Scientist: The target is a bacterial DUF1330 domain-containing protein, with the sequence MTSYLIGHITVKNDKLWQEYLTGVQESLIPFKSKIILRGPLVSVLTGKHEHNLVVVIEFHDQATLDNWYTSTKYQSLIPIRDKAADLVLMTY

The starting nanobody, numbered sequentially along its chain, is QVQLQESGGGSVQPGGSLTLSCAASGYTHELIFMGWFRQAPGKENEGVAAIFASGGRTTYADSVKGRFTISRDNAKDTVYLRMNSLKPEDTAIYYCASLYNTRSGYKTKPYWGQGTQVTVSS

In silico complex, binder last:
Amino acid sequence: MTSYLIGHITVKNDKLWQEYLTGVQESLIPFKSKIILRGPLVSVLTGKHEHNLVVVIEFHDQATLDNWYTSTKYQSLIPIRDKAADLVLMTY
Amino acid sequence: QVQLQESGGGSVQPGGSLTLSCAASGYTHELIFMGWFRQAPGKENEGVAAIFASGGRTTYADSVKGRFTISRDNAKDTVYLRMNSLKPEDTAIYYCASLYNTRSGYKTKPYWGQGTQVTVSS
Repeated sequence: MTSYLIGHITVKNDKLWQEYLTGVQESLIPFKSKIILRGPLVSVLTGKHEHNLVVVIEFHDQATLDNWYTSTKYQSLIPIRDKAADLVLMTY
Repeated sequence: QVQLQESGGGSVQPGGSLTLSCAASGYTHELIFMGWFRQAPGKENEGVAAIFASGGRTTYADSVKGRFTISRDNAKDTVYLRMNSLKPEDTAIYYCASLYNTRSGYKTKPYWGQGTQVTVSS
């Protein structure tokens, strides 16, 4: 069953964020993932939402997503990620 | 601060079994996952197995699927790696790792153990 990573992001440092994105792109190659949405928040139609960027990445299944998230390559990017942005990441 | 203590490493013959354990102690936030990584001489560090706090989902490197089992003590902050059918290629330093959400919920904090040697040789 197809699985999705959803990220809601507030960027704090644009240079570090770009370095993170480059590393993420490299980390995703072995997992045949697909970015299906990335962009700024346009508006909140109902409720409260604090972040102004979104990313949605499609994986073949939850096991593939989990393997990517726990991979050495992705884990090595977390220090840069956390300096670059406040975010929540979740799977569906 | 979280401290991770690995144990259970050692030497075995091919086909043998070992169980590694990793006990977490100290102040903790919300756990995301605990798992094992390994580094063999001349090779890059690689993920071996992980167990997520949410739903107890597990993941395994392809090279260990069917031979290794990760589990977590549901009452304690301890994870285990049962390693069966060990091969010389499994020889490495095995590191326990954990990842927690911070108090703010927007950042994460990783912790690593000191490593335990596993040697598989004839």

Colleague: Every structure and every effect on binding here is computed, not measured.

Scientist: The first step is F52M in the nanobody's CDR2, where F52 rests against target D66, Y69 and T70. Would it tighten or loosen the grip?

Colleague: Loosen it greatly, the prediction says. No reliable pose emerges, perhaps because flexible methionine cannot replace a flat ring against this helix.

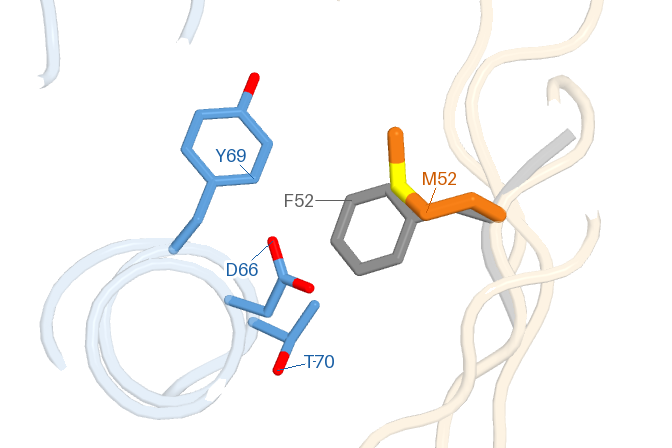
F52M overlaid on the earlier pose, with the old side chain gray, the new one orange, and target D66, Y69 and T70 blue. Here and below, any dashes link polar atoms that lie close in one sampled model; some don't hold up in repeat predictions, and the text doesn't count them.

Scientist: In CDR3, T108 hydrogen-bonds to target R81 and D82, and its backbone also bonds to D82. Should T108N be avoided?

Colleague: Yes, predicted binding drops sharply and the placement becomes uncertain. Asparagine is polar too, but probably misses the geometry of threonine's hydroxyl.

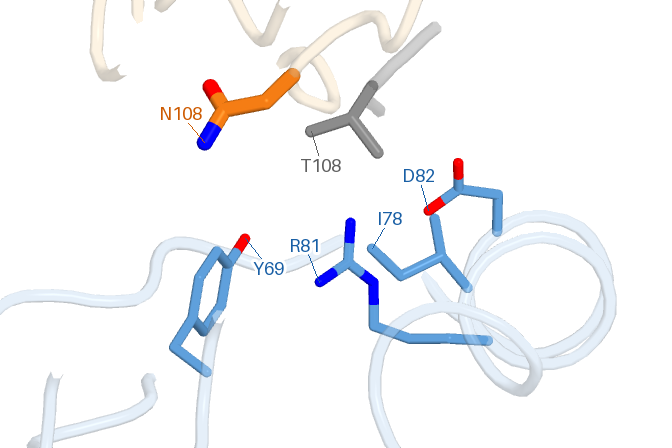
T108N beside target R81 and D82.

Scientist: CDR2's T59 touches target D66 and hydrogen-bonds to N67. Is T59R a tighter or looser binder than the starting design?

Colleague: Looser, as modelled, with no dependable pose. Arginine may be too long here, despite the acidic D66 nearby.

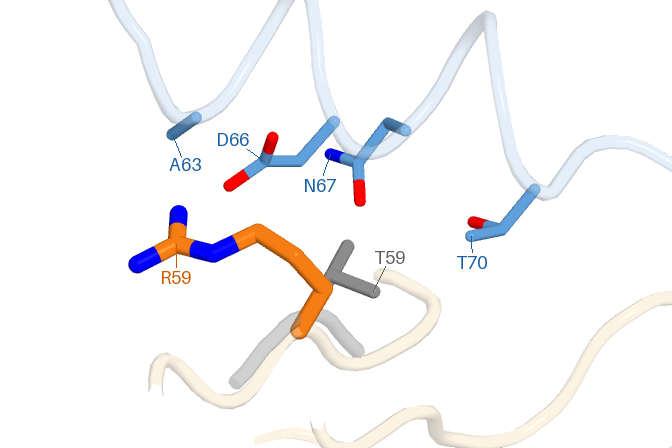
T59R with target A63, D66, N67 and T70.

Scientist: L99 in CDR3 nestles against target Y69 and I78. What does L99F do to the grip?

Colleague: It is predicted to loosen it greatly, leaving the docking unresolved. The rigid ring may not fit where leucine does.

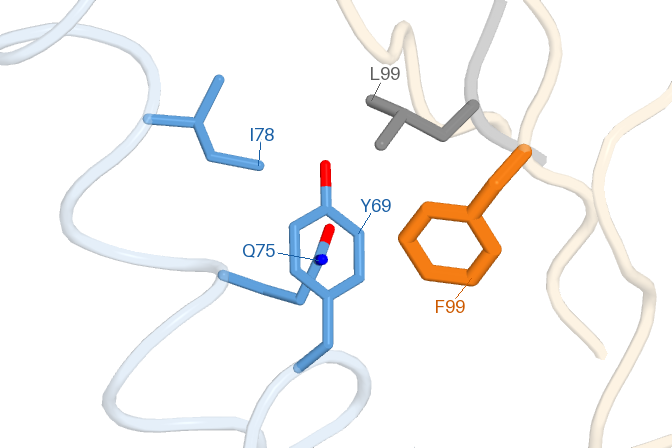
L99F near target Y69, Q75 and I78.

Scientist: CDR3's K107 forms a salt bridge with target D86, leans on D82, and hydrogen-bonds to the backbones of D82 and A85. Should K107S be avoided?

Colleague: Yes, computed binding falls steeply, with no settled pose. Serine presumably lacks the reach and charge for this acidic patch.

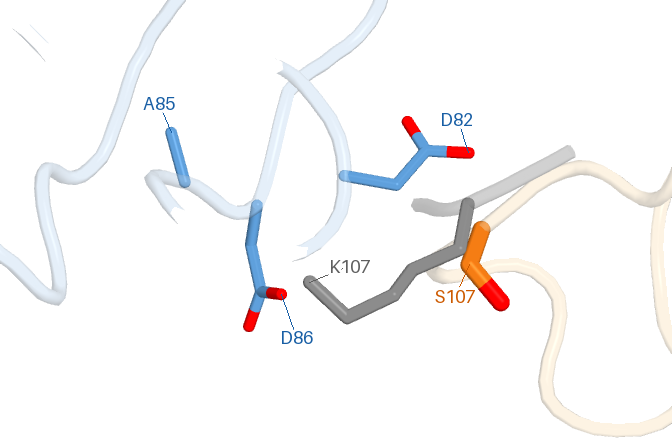
K107S overlaid on the earlier pose, by target D82, A85 and D86.

Scientist: F52W enlarges the ring lying against target D66, Y69 and T70. Tighter or looser than the starting design?

Colleague: Looser in the prediction, though less drastically than methionine. The pose is again uncertain, but the site seems to prefer a ring of phenylalanine's size.

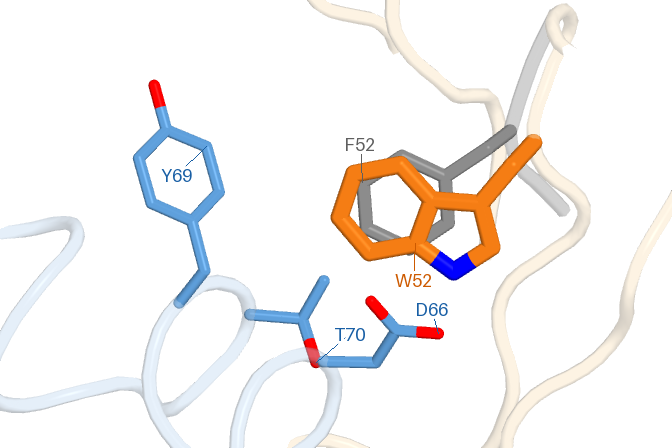
F52W facing target D66, Y69 and T70.

Scientist: CDR3's Y106 hydrogen-bonds to target E50, touches H51, D86 and V88, and pairs backbones with L87. Would Y106I tighten or loosen the grip?

Colleague: Loosen it considerably, by the model, which finds no convincing arrangement. A branched, nonpolar side chain may sit poorly between the acidic E50 and D86.

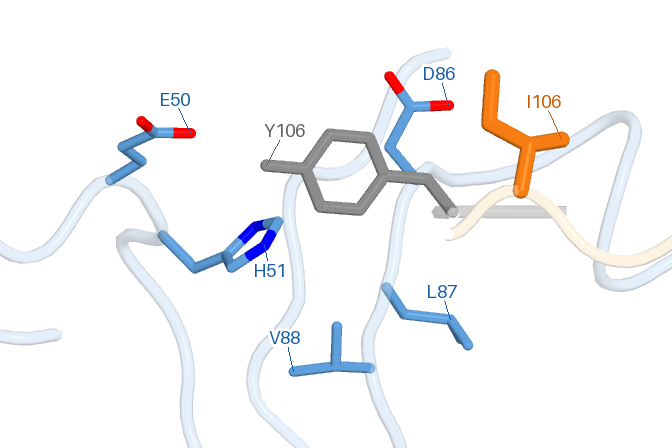
Y106I overlaid on the earlier pose, among target E50, H51, D86, L87 and V88.

Scientist: L99G removes the side chain that meets target Y69 and I78. Is that one to avoid?

Colleague: Yes, expected binding plunges and the pose is unclear. Glycine likely leaves a gap and frees the loop. With phenylalanine also faring badly, leucine's size and shape seem to matter.

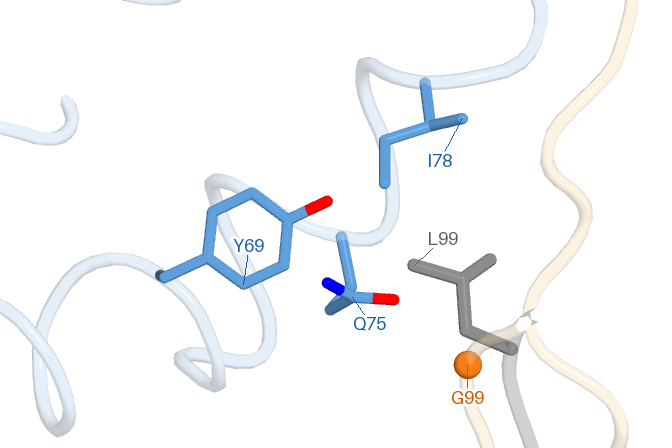
L99G near target Y69, Q75 and I78.

Scientist: K107P replaces the lysine reaching target D82, A85 and D86. Is that variant tighter or looser?

Colleague: Much looser, as computed, with no trustworthy placement. Like serine, proline gives up the charged tip, and it may also distort the loop.

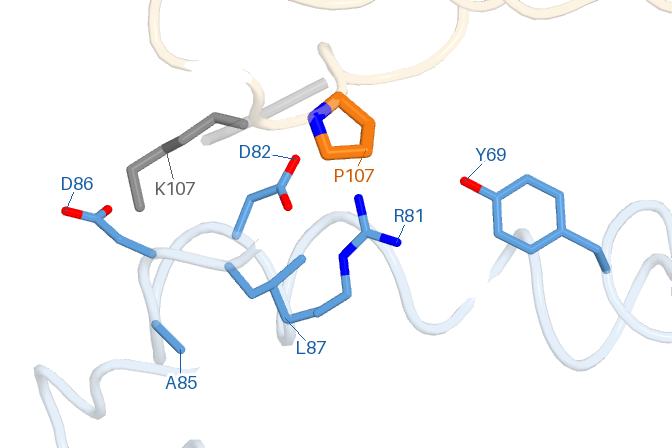
K107P overlaid on the earlier pose, near target R81, D82, A85 and D86.

Scientist: In CDR1, F33 lies against target Y69, T70 and Q75. How would F33N change the grip?

Colleague: The forecast is far looser, without a clear binding mode. A small amide probably cannot cover the surface that the ring does.

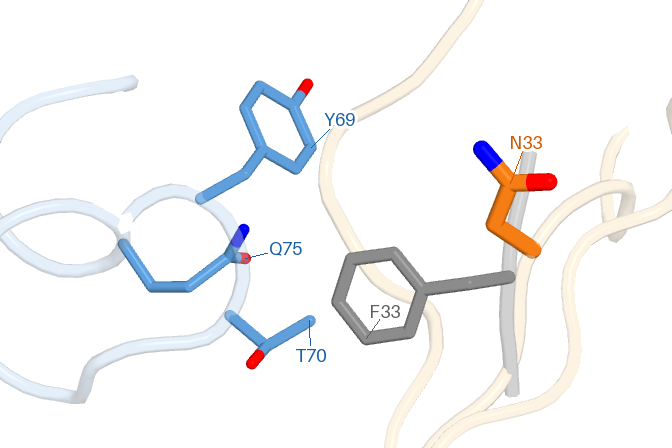
F33N with target Y69, T70 and Q75.

Scientist: Y106K replaces the tyrosine contacting target E50, H51, D86, L87 and V88. Should it be avoided?

Colleague: No, it boosts predicted binding and becomes the best design so far. K106 forms a salt bridge with target D86, although tyrosine's other contacts disappear and the nanobody's K107 lets go of target D82 and A85. Positive charge may suit this acidic edge, which isoleucine could not offer.

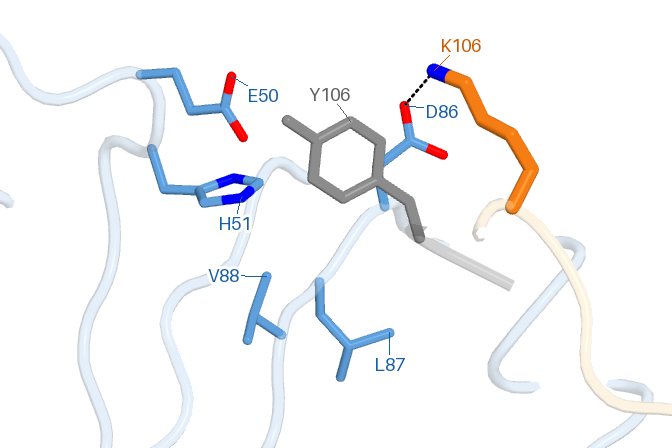
Y106K among target E50, H51, D86, L87 and V88.

Scientist: With K106 in place, T59 touches target D66 and N67, and hydrogen-bonds to N67 and the A63 backbone. Is T59N tighter or looser than the best design so far?

Colleague: Far looser in the model, so threonine stays. With no credible pose, there are no contacts to explain why.

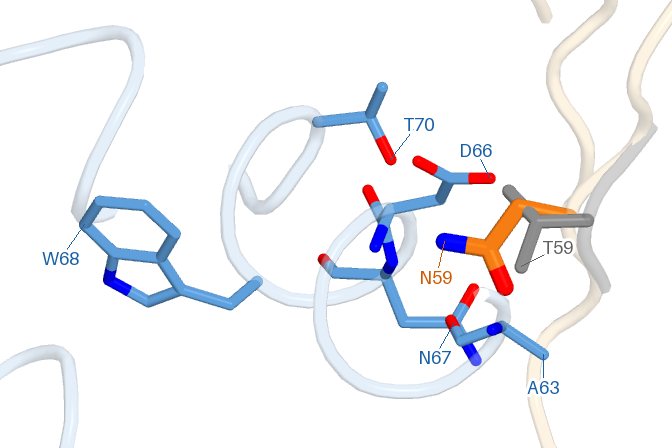
T59N overlaid on the earlier pose, by target A63, D66, N67 and T70.

Scientist: CDR3's P110 makes no lasting contact with the target. Would P110Q tighten or loosen the grip?

Colleague: Tighten it, the prediction says, and the swap is kept alongside K106. Q110 hydrogen-bonds to both the side chain and backbone of target Q75 and rests on I78. Its amide apparently gives an idle position a foothold.

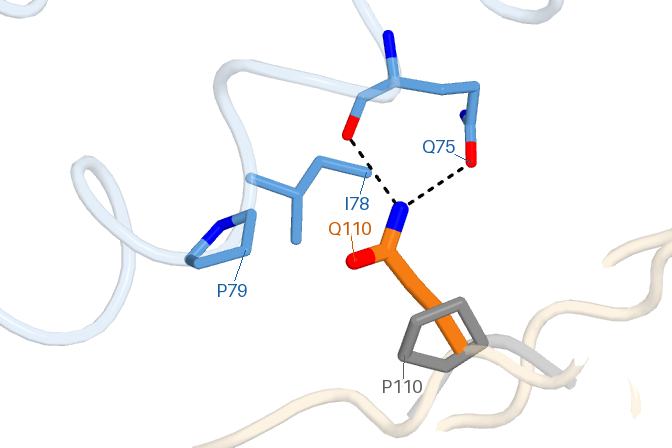
P110Q beside target Q75, I78 and P79.

Scientist: Q110L makes that contact with target Q75 and I78 nonpolar. Should it be avoided?

Colleague: Yes, modelled binding drops, so glutamine stays. Leucine only grazes Q75 and loses I78, suggesting that the hydrogen bonds hold this position in place.

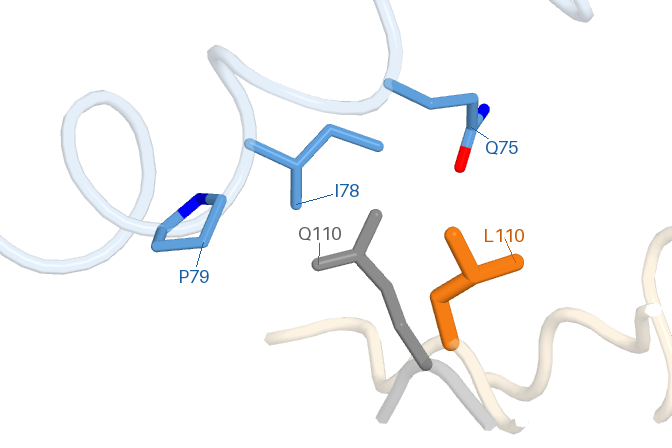
Q110L beside target Q75, I78 and P79.

Scientist: CDR2's A50 sits against target T70. Is A50E tighter or looser than the best design so far?

Colleague: Much looser, as predicted, and the docking is doubtful. Glutamate probably crowds a snug spot and buries a charge.

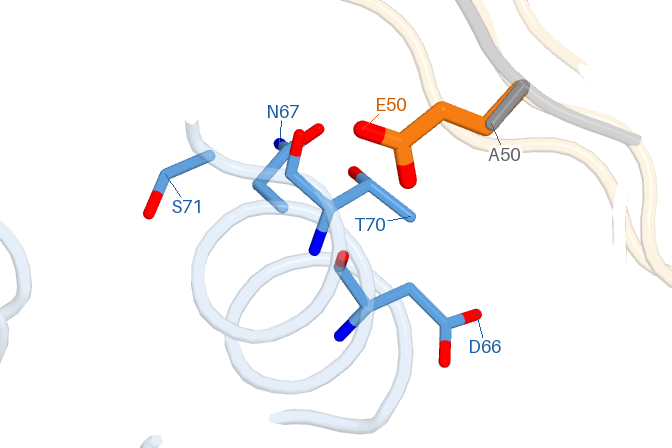
A50E overlaid on the earlier pose, near target D66, N67, T70 and S71.

Scientist: T59N comes up again, now with both K106 and Q110 present. The threonine still contacts target A63, D66 and N67. Does the grip tighten or loosen?

Colleague: It tightens in this prediction, giving a new best design so far. N59 gives up the bond to target A63, keeps the D66 and N67 contacts, and adds a hydrogen bond to T70. The nanobody's F52 also regains contact with target Y69. Only Q110 distinguishes this from the earlier attempt, so it may steady the complex enough for asparagine to help.

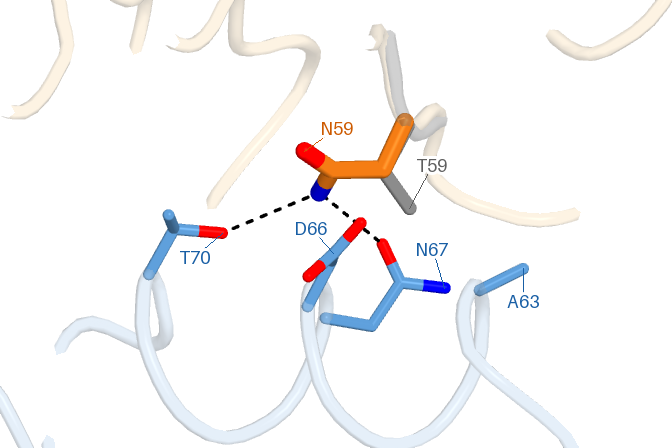
T59N with target A63, D66, N67 and T70.

Scientist: F33Y adds a hydroxyl to the ring touching target Y69, T70 and Q75. Should it be avoided?

Colleague: Yes, computed binding falls sharply. Y33 gains a hydrogen bond to target Q75, but both it and the nanobody's F52 lose touch with target Y69. That packing seems worth more than the new bond.

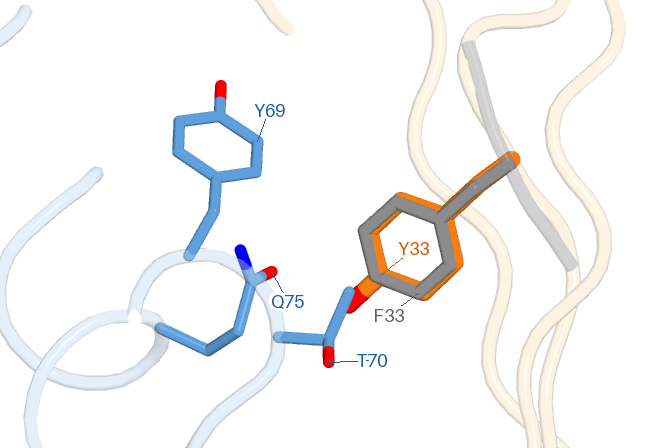
F33Y with target Y69, T70 and Q75.

Scientist: CDR1's I32 just brushes target Y69. Is I32R tighter or looser than the best design so far?

Colleague: Far looser, by the model. R32 finds no steady partner, the nanobody's F52 loses target Y69, and its framework Y60 loses a backbone hydrogen bond to target N67. The effect looks indirect, perhaps through a shift in the loops.

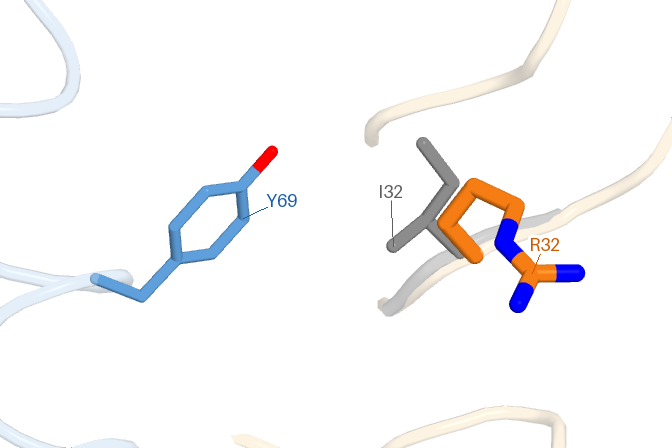
I32R near target Y69.

Scientist: Which design comes out best overall?

Colleague: The one carrying Y106K, P110Q and T59N, with a confident pose and far better predicted binding than the start. Its sequence is QVQLQESGGGSVQPGGSLTLSCAASGYTHELIFMGWFRQAPGKENEGVAAIFASGGRTNYADSVKGRFTISRDNAKDTVYLRMNSLKPEDTAIYYCASLYNTRSGKKTKQYWGQGTQVTVSS

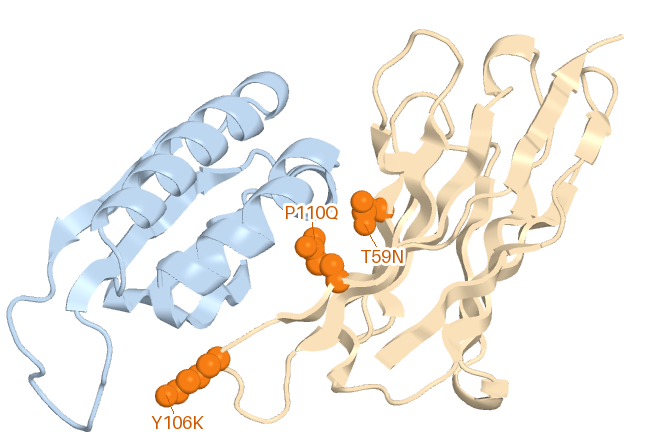
The final complex, with the target pale blue, the nanobody pale orange, and the changed side chains as orange spheres.

Scientist: So what does this target want from a binder?

Colleague: The predictions favor closely fitted nonpolar side chains over target Y69, T70 and I78: phenylalanine at nanobody positions 33 and 52, alanine at 50 and leucine at 99. Around these they favor well-placed polar groups: T108 for target R81 and D82, Q110 for target Q75, and N59 for target N67 and T70, though N59 helps only with Q110 present.

They also favor lysine at 106 and 107, near the target's acidic residues. In the final model, however, K107 holds target D82 while lying near the like-charged K12, and K106 has no steady contact, so its salt bridge is an uncertain explanation. The nanobody's R57 pairs with target D66, and its framework F37 and N45 meet target T72, but no swap tests these.

The predictions argue against resizing the nonpolar contacts or making them polar, replacing K107 or T108, putting nonpolar side chains such as isoleucine at 106 or leucine at 110, and adding long charged ones at 32, 50 or 59.